# Side-chain changes in a minibinder against an AraC family regulator

The target was an AraC family transcriptional regulator from Pseudomonadota.

Target sequence: MEQAYYDTAGLPMAERSRHWESAVGATYFSLQLQFRDSNRFQGALRAWTLGELGLSQLMSSPLCYRRLKQHLPDQQENYLVTVPRRSAIRFSQAGRDTLCQPGAFLLEHGQSPYEFSYSSDNTLWVLKVPGDLLRARLRTPDRYCALAFDAAQGAGWLFASYVDLIGGQLLREDHGARQVLGPHLVELLACALEGDARVLASQQSAVRHAHLGRIERYVRLHLGEASLNPEQVAQACGISVRYLHSLYREQDQTFSEWLRSQRLQQAHHMLRTSGTSHSIARIAQQWGFADQAHFSRLYKRRYGCPPSQARN

Starting binder sequence: MVLTPFDRELLRVIAQAIRDNEDFLEENRGTASEGTRNFIRKLIRKIEDFAEEYLAEKARESQ

All structures and binding outcomes described here were predicted by computation, and none was measured.

## 1. A17F

The first round introduced A17F into the binder's first helix, and predicted affinity fell. The alanine had rested against target H184, whereas the phenylalanine variant could not be placed reliably on the target. A site that accepted a methyl group probably lacked room for a ring. The starting sequence remained the working design.

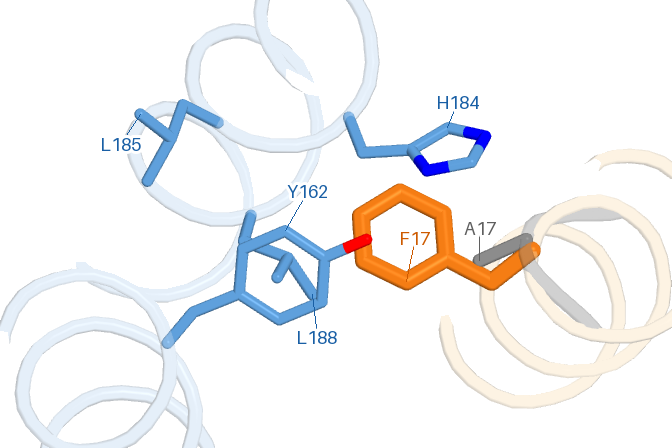
A17F laid onto the earlier pose, with the old side chain in gray, the new one in orange, and target Y162, H184, L185 and L188 in blue. Here and below, any dashes link polar atoms that lie close in one sampled model; only those that persist from model to model count as bonds in the text.

## 2. F39W

F39W, in the binder's second helix, was disfavored by the calculation. The phenylalanine had lain against target L165, I166 and Q169, but with tryptophan the binding arrangement became uncertain. The fused rings may have been too bulky for this partly hydrophobic patch, and F39 stayed.

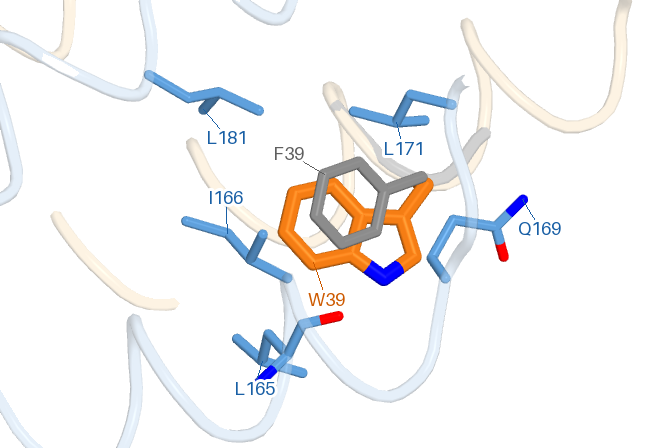
F39W superimposed on the earlier pose, near target L165, I166, Q169 and L181.

## 3. F6I

With F6I, near the start of the binder's first helix, predicted affinity rose sharply. Phenylalanine had touched target C191, E194 and G195, while isoleucine met only G195. Elsewhere, binder N21 gained a hydrogen bond to target Y162, and binder F39 reached target L181. The smaller side chain may have let the helices settle better along the rest of the interface. F6I was carried forward in the working design.

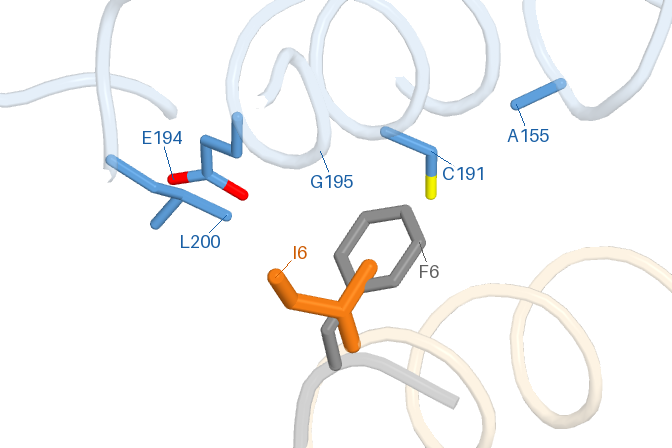
F6I beside target C191, E194 and G195.

## 4. L43Y

The calculation strongly disfavored L43Y, in the binder's second helix. Leucine had contacted target Y162 and L165, and tyrosine kept only Y162. Binder T36 and F39 also parted from target H175, while binder F24 exchanged target G176 for V180. A rigid ring with a polar tip apparently fitted this hydrophobic site poorly, and the change was dropped.

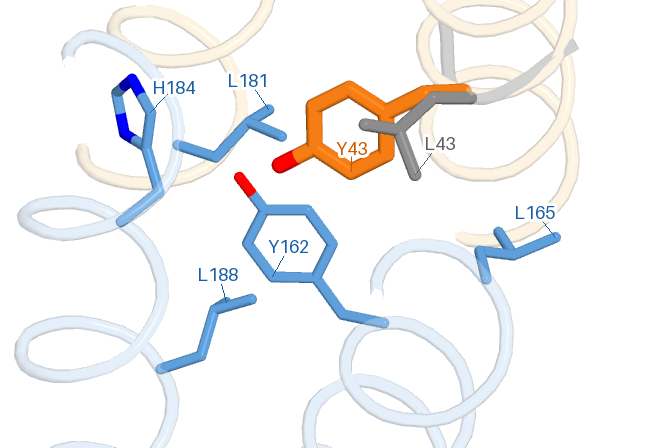
L43Y among target Y162, L165, L181, H184 and L188.

## 5. F50Y

F50Y added a hydroxyl to a ring in the binder's second helix, and predicted affinity fell steeply. The ring still lay against target G154, W157 and L158, and it gained hydrogen bonds to the target backbone at G154 and A155. Binder L43, however, lost target L165. The new bonds may not have repaid the cost of taking the hydroxyl out of water and disturbing nearby packing. The working design kept F50.

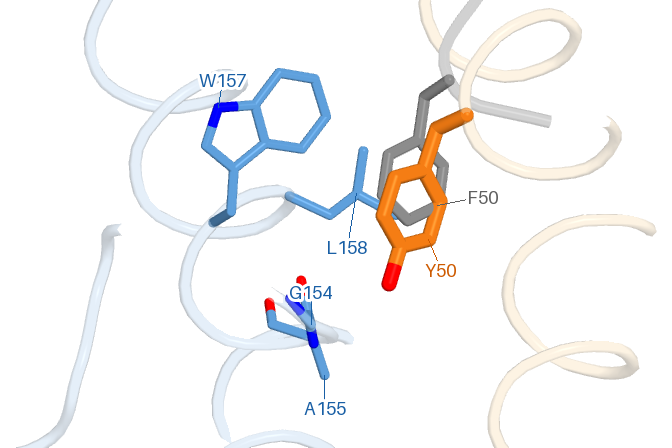
F50Y with target G154, A155, W157 and L158.

## 6. V13L

V13L, in the binder's first helix, brought a large fall in predicted affinity. Valine had fitted against target E187, L188 and C191, but the leucine variant yielded no dependable model of the complex. Both residues are hydrophobic, so the extra length or different branching was the likelier difficulty. Valine was retained.

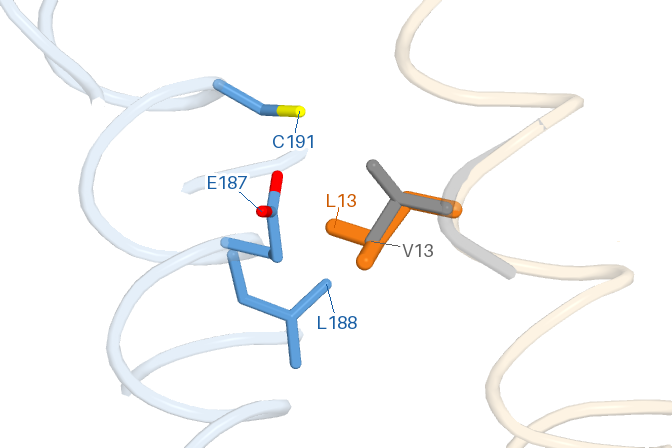
V13L laid onto the earlier pose, facing target E187, L188 and C191.

## 7. F50W

This round placed F50W in the binder's second helix, and the calculation heavily disfavored it. Tryptophan kept target W157 and L158, left G154, and extended to S161, Y162 and L165. Meanwhile, binder N21 lost its hydrogen bond to target Y162, binder V13 lost target C191, and binder F39 lost target L165. As with tyrosine, enlarging the side chain seemed to buy local contacts at the expense of the wider fit. The change was not kept.

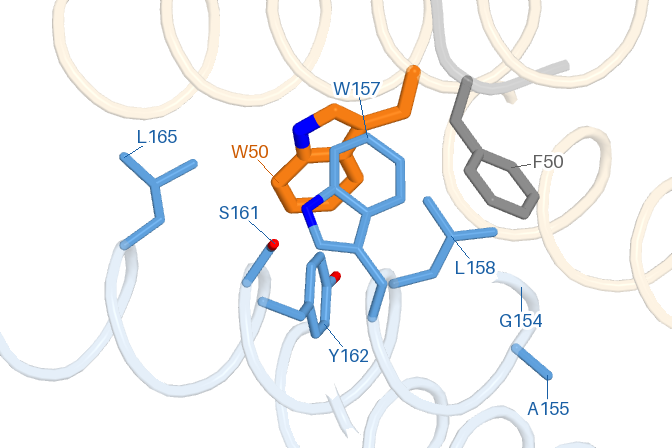
F50W with target G154, W157, L158, S161, Y162 and L165.

## 8. L10M

Predicted affinity fell markedly with L10M, in the binder's first helix. Leucine had sat against target A155 and C191, while methionine left the binder's placement unresolved. A flexible, unbranched chain may have filled that space less well, although no reliable new contacts were available to show this. L10 stayed in the working design.

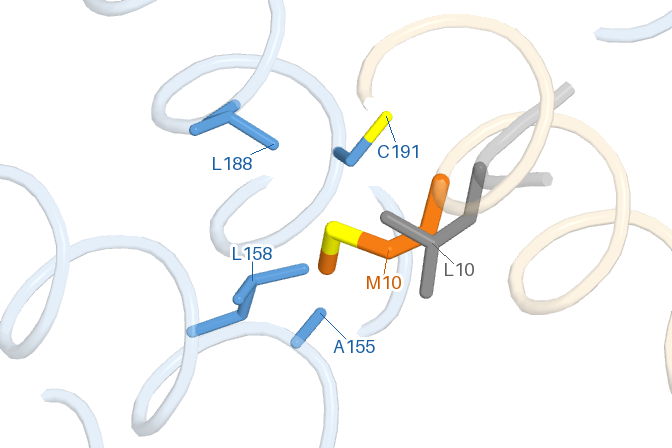
L10M near target A155, L158, L188 and C191.

## 9. D20N

D20N removed a negative charge from the binder's first helix and was strongly disfavored by the calculation. Aspartate had leaned on target H184 and formed a hydrogen bond with it, whereas the asparagine variant had no well-defined position on the target. Because the two residues are nearly equal in size, the result suggested that the carboxylate itself mattered, perhaps as a better partner for histidine. Aspartate was kept.

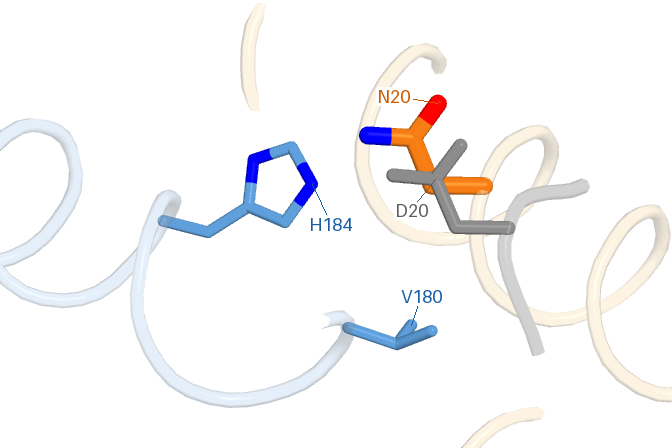
D20N beside target V180 and H184.

## 10. F24M

After F24M, toward the end of the binder's first helix, predicted affinity fell far below that of the working design. The ring had covered target loop residues G176 and A177, while methionine touched A177 and V180. Farther away, binder V13 lost target C191. A flat ring may have suited these small loop residues better than a flexible chain, and the change was set aside.

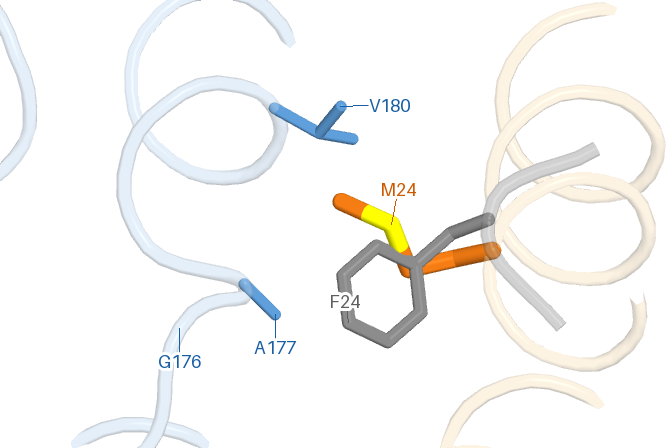
F24M next to target G176, A177 and V180.

## 11. V13E

V13E put an acidic residue into the binder's first helix, and predicted affinity fell sharply. Valine's packing against target E187, L188 and C191 gave way to a complex that could not be modelled with confidence. Like leucine, glutamate was probably too long for the site, and repulsion from target E187 may have added to the penalty. The working design kept V13.

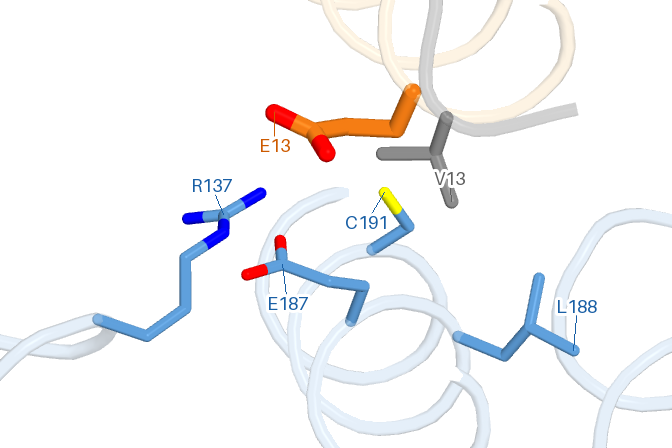
V13E with target R137, E187, L188 and C191.

## 12. L43R

L43R, in the binder's second helix, was disfavored by a wide margin in the calculation. Arginine gave up leucine's contacts with target Y162 and L165, instead touching L181 and forming a hydrogen bond to Q169. The binder shifted, separating its I6 from target G195 and its V13 from target C191, and breaking the hydrogen bond from its N21 to target Y162. Together with L43Y, this suggested that the site accommodated larger, more polar side chains poorly. Leucine stayed.

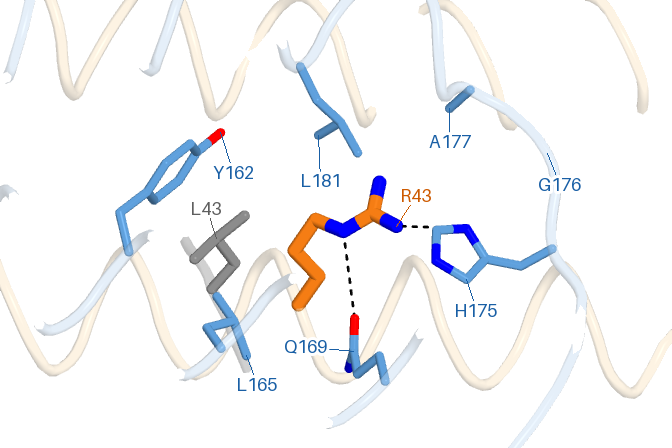
L43R among target Y162, L165, Q169 and L181.

## 13. I47L

I47L exchanged one isomer for another in the binder's second helix, and predicted affinity rose substantially. Isoleucine had touched only target Y162, whereas leucine reached both L158 and Y162. One helical turn away, binder L43 gained target L181. Moving the branch point farther from the backbone plausibly improved the match to this hydrophobic surface without adding volume. I47L joined F6I in the working design.

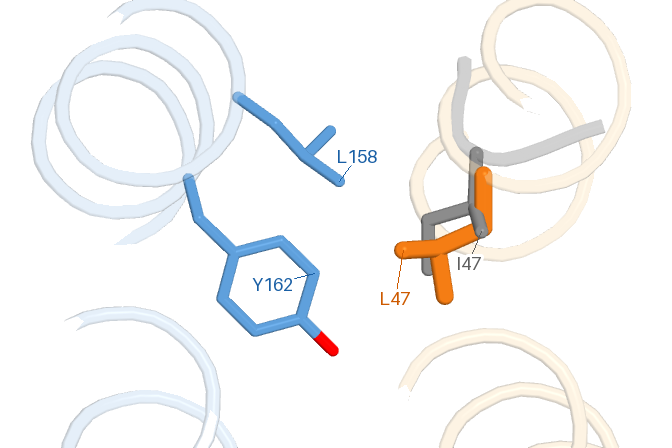
I47L against target L158 and Y162.

## 14. F39L

With F39L, in the binder's second helix, predicted affinity was essentially unchanged. Leucine kept target L165 and Q169, lost I166 and L181, and picked up H175. In addition, binder I40 met target L181 and binder K46 met target S161. These gains may have offset the losses, so the position seemed to tolerate a smaller hydrophobic residue better than the bulkier tryptophan. The working design retained F39.

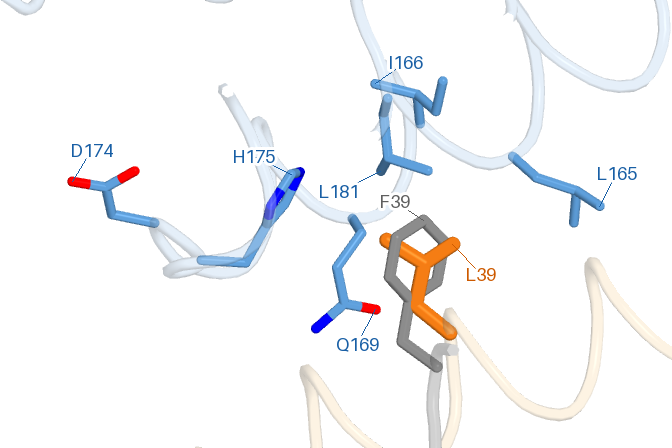
F39L with target L165, I166, Q169, H175 and L181.

## 15. F24Y

F24Y, in the binder's first helix, was neither clearly favored nor disfavored by the calculation. In the working design, phenylalanine touched target A177, and tyrosine kept that contact while adding V180. The contrast with methionine was consistent with a preference for an aromatic ring, although methionine had been tried before I47L was present. The change was not adopted.

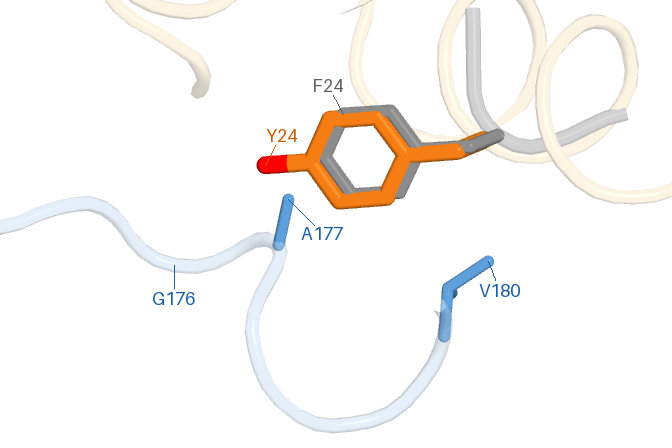
F24Y next to target G176, A177 and V180.

## The final design

The best variant of the series carried F6I/I47L. Its predicted affinity was far above that of the starting design, and its interface was modelled with confidence.

Final binder sequence: MVLTPIDRELLRVIAQAIRDNEDFLEENRGTASEGTRNFIRKLIRKLEDFAEEYLAEKARESQ

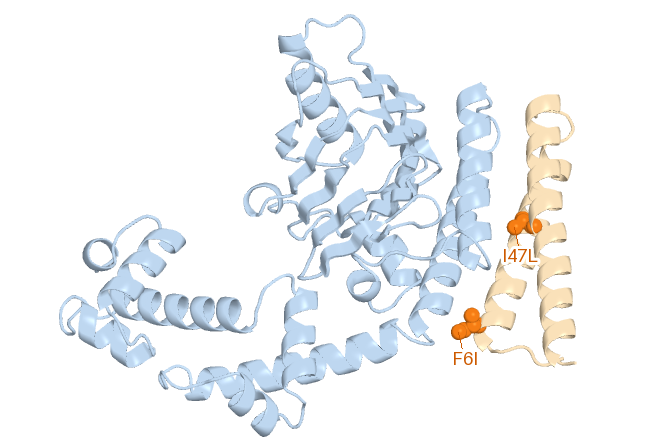
The whole final complex, with the target in pale blue, the binder in pale orange, and the side chains changed by F6I/I47L as orange spheres.

## What this target wants from a binder

The predictions favored two binder helices presenting closely fitted, mostly hydrophobic side chains. On the second helix, binder F39, L43, L47 and F50 covered the target surface formed by W157, L158, Y162, L165, I166 and L181. Of the residues tried, leucine was preferred at binder positions 43 and 47 and phenylalanine at 50, while position 39 accepted either.

On the binder's first helix, the calculation favored isoleucine over phenylalanine at 6, leucine at 10, and compact residues at 13 and 17, namely valine and alanine. Position 24 did best with an aromatic ring near target A177. Polar contacts came from binder D20 to target H184, where asparagine was a poor substitute, and from binder N21 to target Y162, which was never tested directly.

The predictions argued against extra bulk at binder positions 13, 17, 39, 43 and 50, long charged residues at 13 and 43, and methionine at 10 and 24. New hydrogen bonds or broader contacts at a single position did not ensure higher predicted affinity. The favored side chains were those that fitted their own site while preserving or extending contacts along the rest of the interface.